Designing a helical minibinder against TtuA

The site on the HTH-type transcriptional regulator TtuA, from Pseudomonadota, is a largely helical surface where leucine, isoleucine, valine and methionine side chains lie among charged ones. A binder has to cover the nonpolar groups while leaving the charges either paired or exposed to water. All structures and binding effects described here are computed estimates that no experiment has checked.

Target sequence: MTHLLNEMSGLIAFVRTVEVGSFSAAARDLKTSPSAISKSVGRLEKLVGSRLFLRSTRALTLTPDGQMLFERIGPLLRELDASDDGLSSSSGLL

Starting minibinder, 63 residues: MSPSERRRLLERFARLAMELARRYGGEDVEYYERRLERVRRDPDGLEEAIRIFIEVFRRVRRA

Computed backbone of the complex, before any changes:
Amino acid sequence: MTHLLNEMSGLIAFVRTVEVGSFSAAARDLKTSPSAISKSVGRLEKLVGSRLFLRSTRALTLTPDGQMLFERIGPLLRELDASDDGLSSSSGLL
Amino acid sequence: MSPSERRRLLERFARLAMELARRYGGEDVEYYERRLERVRRDPDGLEEAIRIFIEVFRRVRRA
């Protein structure tokens, strides 16, 4: 198993949560619990030094820093998720 | 994660960190350039590249 840092787990959890709109849906997609997602995002917020989501009781809303981070890292992580599909589609070597 | 996926991700984080540092880094650009070159030569550099990206992002958001 590749040793992934808490930072990488936090980035993945953050990006997926933004994409699917809830911690619960992200947890299902990543095959983990909503509490694990929340914990990973919280660690990322501490590392960045600011909140990435507003702690509103109504809806999941990005802060300005959250929007900026998502714009920078989202495409990179989306590309990683599709890497096998992209490699497979590039040749008939399968 | 395969070794080739780790290398590819390392390069993408390093490139992104360098782009941010050059765009917003001012006097810190040289510092980040040296750190990222060392990281790219390290077979275990992915984790450090992620840390450098977060550090650069933290500095950029305050500008």
């Amino acid at each position: 198993m590749t040793h992934l840092l808490n930072e990488m787990s936090g980035l993945i959890a953050f990006v997926r949560t933004v994409e699917v709109g809830s911690f619960s849906a992200a947890a299902r997609d990543l095959k983990t619990s909503p509490s694990a997602i929340s914990k990973s995002v919280g660690r990322l917020e501490k590392l960045v030094g600011s909140r990435l989501f507003l702690r509103s009781t109504r809806a999941l809303t990005l802060t300005p820093d959250g929007q900026m981070l998502f714009e920078r890292i989202g495409p990179l992580l989306r590309e990683l998720d599709a890497s096998d599909d992209g490699l497979s589609s590039s040749s008939g070597l399968l | 994660m395969s070794p080739s996926e780790r290398r590819r991700l390392l390069e993408r984080f390093a490139r992104l960190a360098m782009e941010l540092a050059r765009r917003y880094g001012g006097e810190d650009v040289e510092y980040y350039e040296r750190r990222l070159e060392r990281v790219r030569r390290d077979p275990d550099g992915l984790e450090e590249a992620i840390r450098i990206f977060i550090e650069v992002f933290r500095r950029v958001r305050r500008a």

The binder meets the target with its first and third helices. From the first, Leu9 and Phe13 cover a patch around target Leu76. From the third, Ile50, Phe53, Ile54 and Phe57 lie across a surface that includes target Met8, Leu47, Val48 and Leu69. Each variant mutates the parent, meaning the best binder so far, and its mutations are kept only if it outranks that parent.

L20I, in the first helix, ranks lower than the parent. Binder Leu20 rests against target Arg72, whose long hydrocarbon stem offers a nonpolar surface. The isoleucine variant cannot be placed reliably on the target, so shape may matter here even when size and hydrophobicity are preserved.

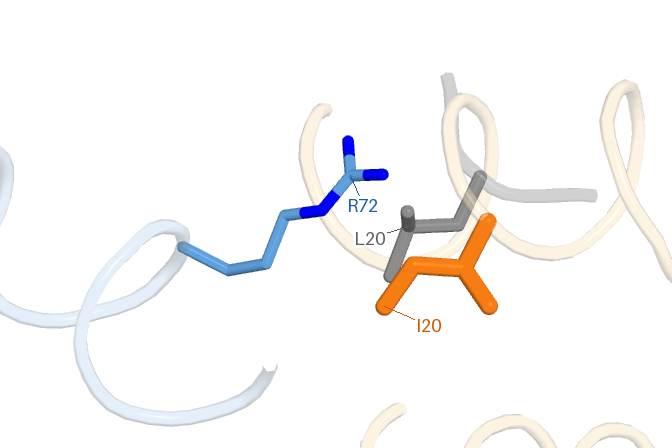
L20I is shown beside target Arg72, with the old side chain in gray, the new one in orange and the target in blue. Dashes in these pictures mark polar contacts in a single prediction; the description keeps to bonds found in a majority of the models.

L9V is less likely to bind, by the model. Binder Leu9 reaches from the first helix to target Met8, Leu76 and Leu80. Valine may be too short to span that patch, although the resulting complex is too uncertain to confirm this.

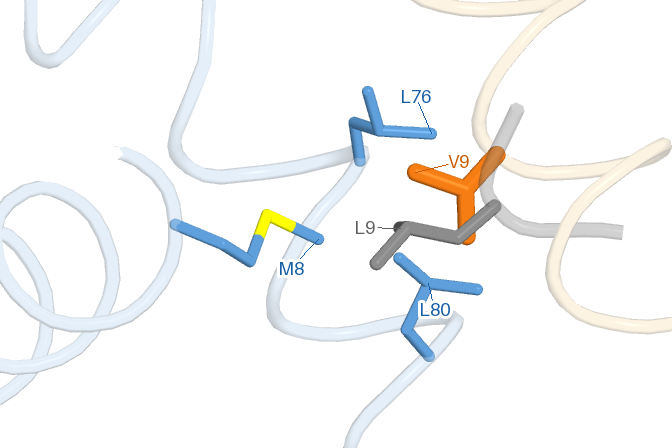
L9V is shown with target Met8, Leu76 and Leu80.

R61L, near the end of the third helix, comes out behind in the prediction. Binder Arg61 hydrogen-bonds to the backbone of target Gly49, lies against Ser50 and Asp65, and forms a salt bridge with that aspartate. Leucine cannot supply these polar interactions and apparently offers too little in exchange, as no dependable binding arrangement emerges.

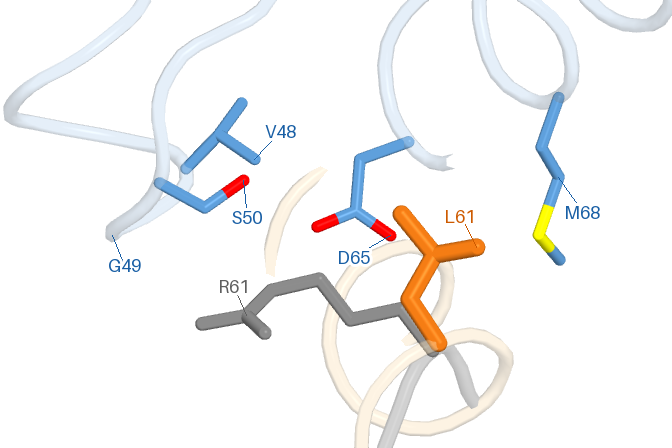
R61L is laid onto the parent's pose near target Gly49, Ser50 and Asp65.

I54T with R61K ranks lower. In the parent's third helix, Ile54 sits against target Glu7 and Leu47. Threonine there is smaller and more polar, while lysine at 61 keeps arginine's charge but changes its hydrogen-bonding geometry. The variant's position on the target is unresolved, and either mutation could be responsible.

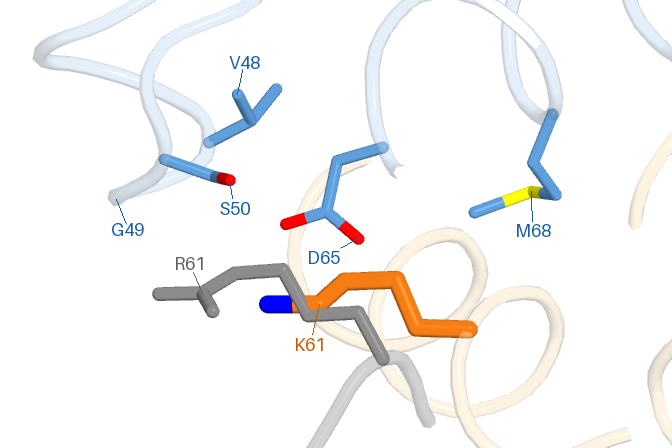
The R61K mutation is shown near target Gly49, Ser50 and Asp65.

R61V comes out far ahead in the prediction and becomes the parent. Binder Val61 stays against target Ser50 and Asp65 but gives up the hydrogen bond and salt bridge. Elsewhere, binder Phe13 loses contact with target Ile73, and binder Leu20 with target Arg72. These losses do not explain the gain. Since leucine did not help, a plausible inference is that this spot favors valine's compact shape more than hydrophobicity as such.

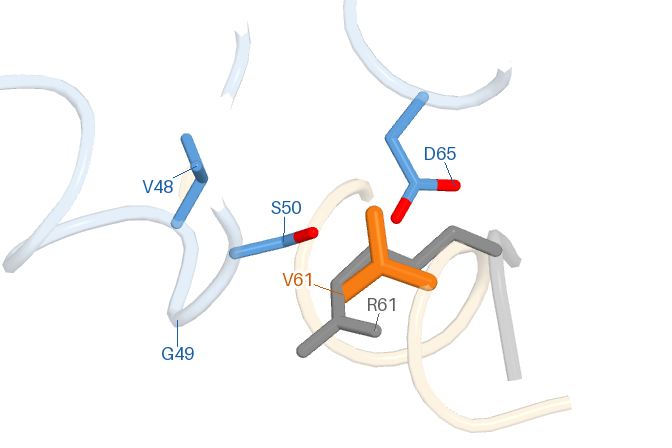
R61V is shown with target Val48, Gly49, Ser50 and Asp65.

E47G with V60A is more likely to bind, by the model, and both third-helix mutations join Val61 in the parent. Binder Glu47 has no stable target contact by this stage, and the glycine replacing it only grazes target Leu4. Binder Val60 rests on target Met68, which alanine scarcely reaches. Meanwhile, binder Arg8 gains a salt bridge to target Glu79, and binder Leu20 returns to target Arg72 as binder Leu16 eases away from it. Smaller side chains may let the helices settle differently, but neither mutation can be credited alone.

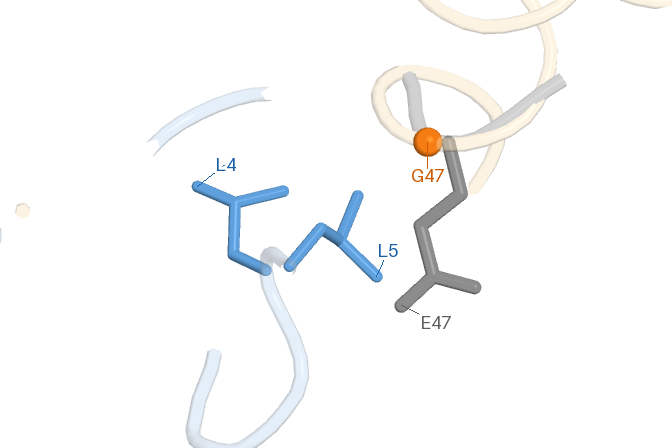
The E47G mutation is shown beside target Leu4 and Leu5.

R51K with F53Q, also in the third helix, ranks far lower. Binder Arg51 lies against target Glu7 and forms a salt bridge with it, whereas lysine makes only glancing contact. Binder Phe53 covers target Leu69 and Ile73, and glutamine retains only Ile73. Binder Arg8 also loses its salt bridge, and new contacts from binder Leu16 to target Arg72 and binder Ile54 to target Val48 do not compensate. A polar amide on a nonpolar patch is a likely cost, though its effect is not isolated.

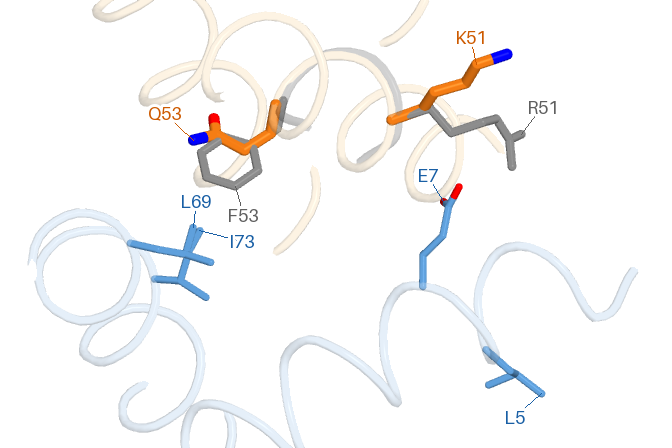
F53Q and R51K are shown with target Leu5, Glu7, Leu69 and Ile73.

L16D with R58Q comes out behind in the prediction. Binder Leu16, in the first helix, brushes target Arg72, Ile73 and Leu76, and aspartate remains loosely near Arg72 and Leu76. In the third helix, binder Gln58 keeps arginine's contact with target Val48 but loses its hydrogen bond to the backbone of target Leu47. That loss, or the new charge beside a nonpolar surface, may outweigh a salt bridge gained between binder Glu19 and target Arg72.

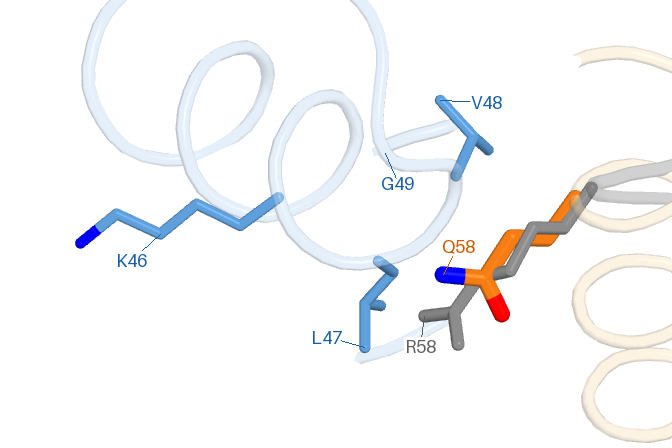
The R58Q mutation is shown with target Lys46, Leu47, Val48 and Gly49.

R15E with R51S ranks about level with the parent, which stays in place. Binder position 15, in the first helix, makes no lasting target contact with either side chain. Binder Ser51 hydrogen-bonds to target Glu7 in place of arginine's salt bridge, suggesting that a neutral polar partner can serve. Binder Arg8 loses its bridge and binder Glu5 comes against the similarly charged target Asp85, with little net effect.

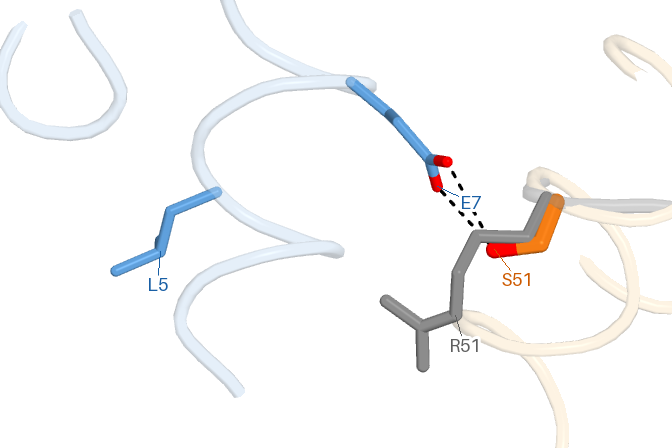
The R51S mutation is shown near target Leu5 and Glu7.

R41A with V61Y is far less likely to bind, by the model. Binder Arg41, in the second helix, has no regular partner on the target, while binder Val61 sits against target Asp65. The variant yields no trustworthy complex. A bulky ring at 61 is the natural suspect, given the earlier substitutions there, but an effect of Ala41 cannot be excluded.

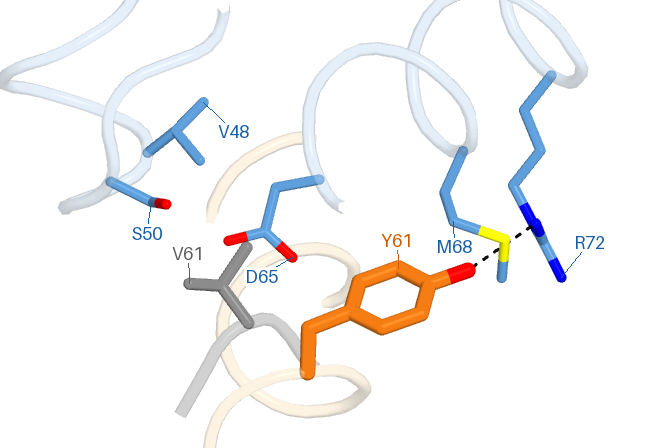
The V61Y mutation is shown among target Val48, Ser50, Asp65, Met68 and Arg72.

R15E with V29E comes out roughly even in the prediction and is not kept. Neither binder position 15 nor position 29, in the second helix, engages the target consistently before or after, which probably explains why the added negative charge is tolerated.

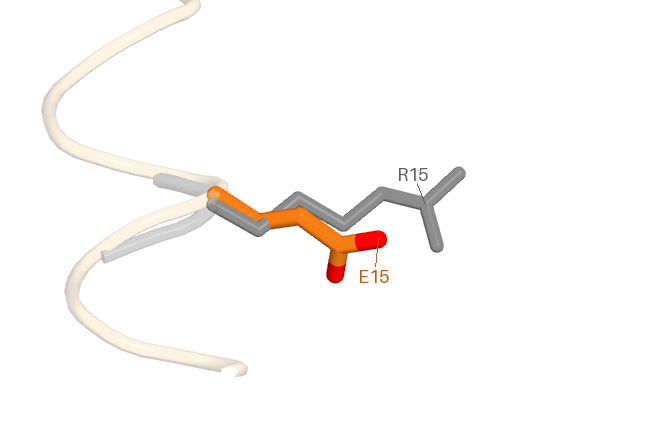
The R15E mutation is shown with no target residue close enough to draw.

L9M is about as likely to bind as the parent, by the model, so leucine stays. Binder Leu9 now contacts target Leu76 and Leu80, and methionine keeps only Leu80. Set beside the earlier valine result, this suggests that a nonpolar side chain with enough reach suffices.

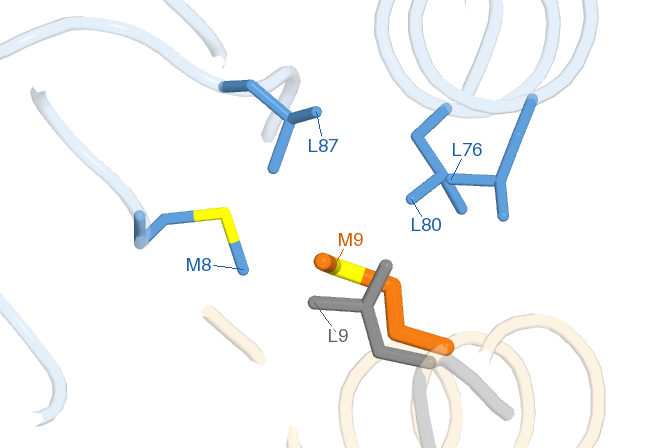
L9M is shown with target Met8, Leu76, Leu80 and Leu87.

L20K ranks far lower. Binder Leu20 lies against target Arg72, so lysine would bring one positive charge up to another, with binder Arg23 already nearby. Repulsion is a reasonable inference, though the variant has no clear placement. Together with L20I, it suggests that both shape and charge matter here.

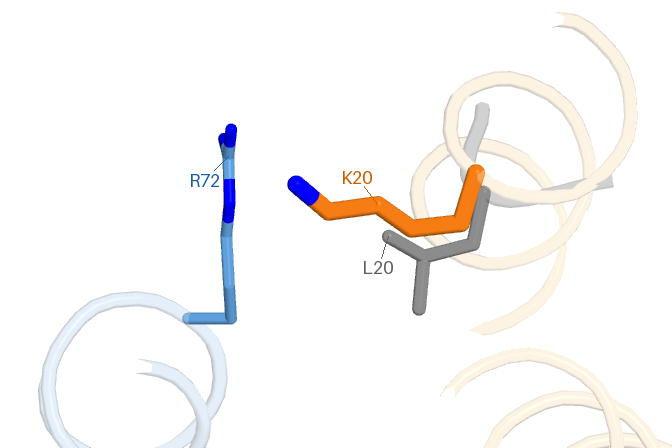
L20K is shown beside target Arg72.

D44N leaves the ranking essentially unchanged and is not carried forward. This binder loop position holds no steady contact with the target as either aspartate or asparagine. The salt bridge from binder Arg8 to target Glu79 again disappears without an evident penalty, so it is probably dispensable.

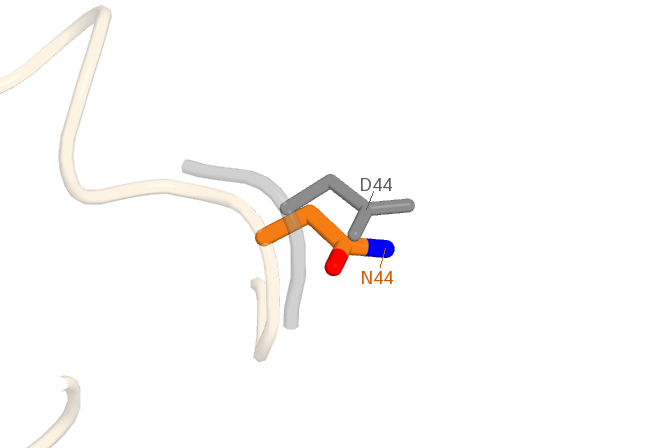
D44N is shown with no target residue near enough to include.

L9M with I50V finishes about level in the prediction, and the parent is retained. Binder Met9 again keeps target Leu80 while losing Leu76, and binder Val50 rests on target Met8 as isoleucine does. Binder Glu5 also approaches the negative charge of target Asp85. Position 50, in the third helix, appears to accept a slightly smaller nonpolar group.

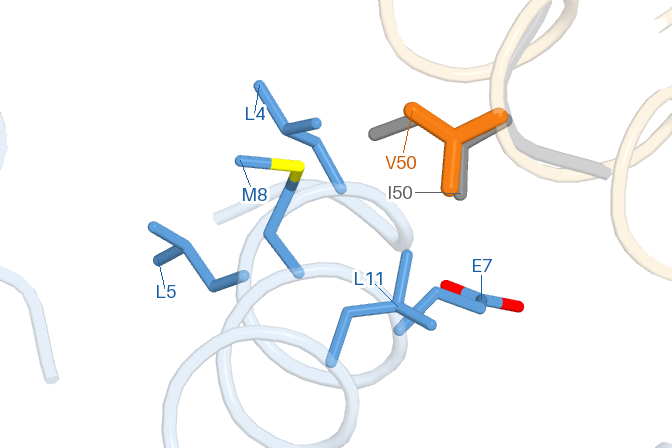
The I50V mutation is shown with target Leu4, Leu5, Glu7, Met8 and Leu11.

R58M comes out far behind in the prediction. Binder Arg58 lies along target Val48 and donates a hydrogen bond to the backbone of target Leu47. Methionine offers a flexible nonpolar chain but no donor, and the model cannot settle on a bound arrangement. The result points to a role for arginine's polar tip, consistent with the variant containing R58Q.

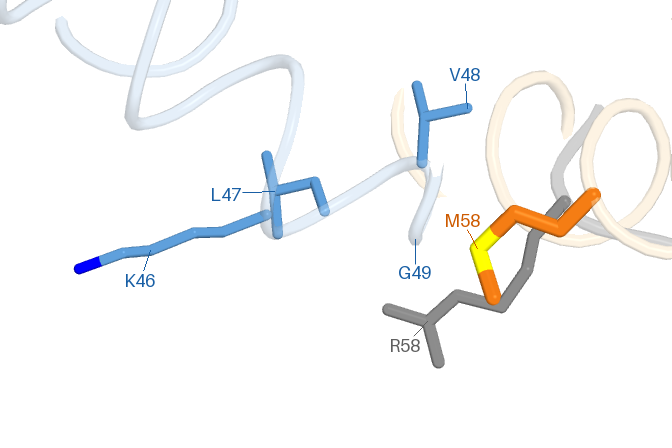
R58M is shown near target Lys46, Leu47, Val48 and Gly49.

F13H is far less likely to bind, by the model. Binder Phe13 projects from the first helix onto target Leu11 and Leu76. Histidine's smaller, more polar ring probably suits these leucines poorly, although its own contacts cannot be established.

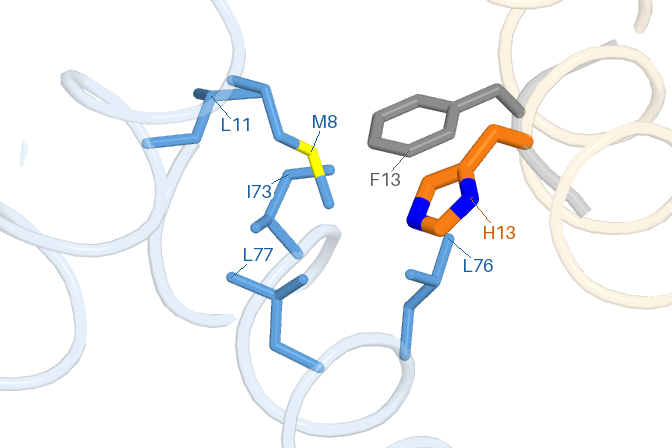
F13H is laid onto the parent's pose among target Met8, Leu11, Ile73, Leu76 and Leu77.

The best design overall carries E47G, V60A and R61V. It ranks far higher than the starting binder, and its interface is predicted with confidence.

Final sequence: MSPSERRRLLERFARLAMELARRYGGEDVEYYERRLERVRRDPDGLGEAIRIFIEVFRRAVRA

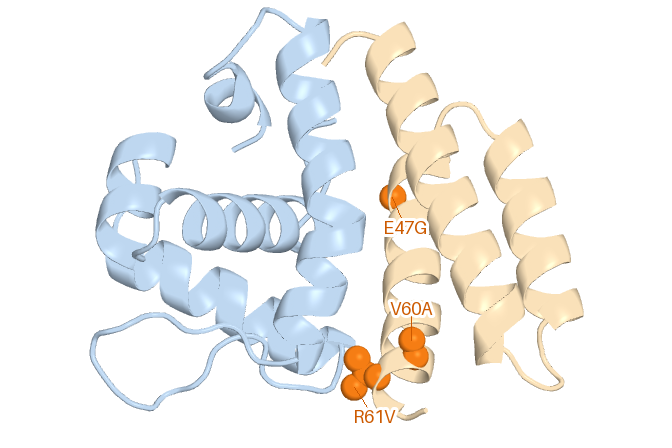
The final complex shows the target in pale blue and the binder in pale orange, with orange spheres marking E47G, V60A and R61V.

Against this target, the predictions favor a nonpolar face built from the binder's first and third helices. On the first, that means leucine or methionine at 9 toward target Leu80, phenylalanine at 13 on target Leu11 and Leu76, and leucine at 20 against target Arg72. On the third, it means isoleucine or valine at 50 on target Met8, with binder Phe53, Ile54 and Phe57 covering target Leu47, Val48, Met68, Leu69 and Ile73. The evidence for binder positions 53 and 54 comes from paired mutations, and that for 57 from contacts alone.

Around this face, the predictions favor arginine at 58 to reach the backbone of target Leu47, compact valine at 61 beside target Asp65, and the combination of glycine at 47 and alanine at 60. Arginine or serine at 51 can partner target Glu7, and binder positions 15, 29 and 44 tolerate the changes tried. The model argues against shortening binder Leu9, adding polarity to the nonpolar face, placing isoleucine or lysine at 20, removing the hydrogen bond at 58, and putting a large side chain at 61.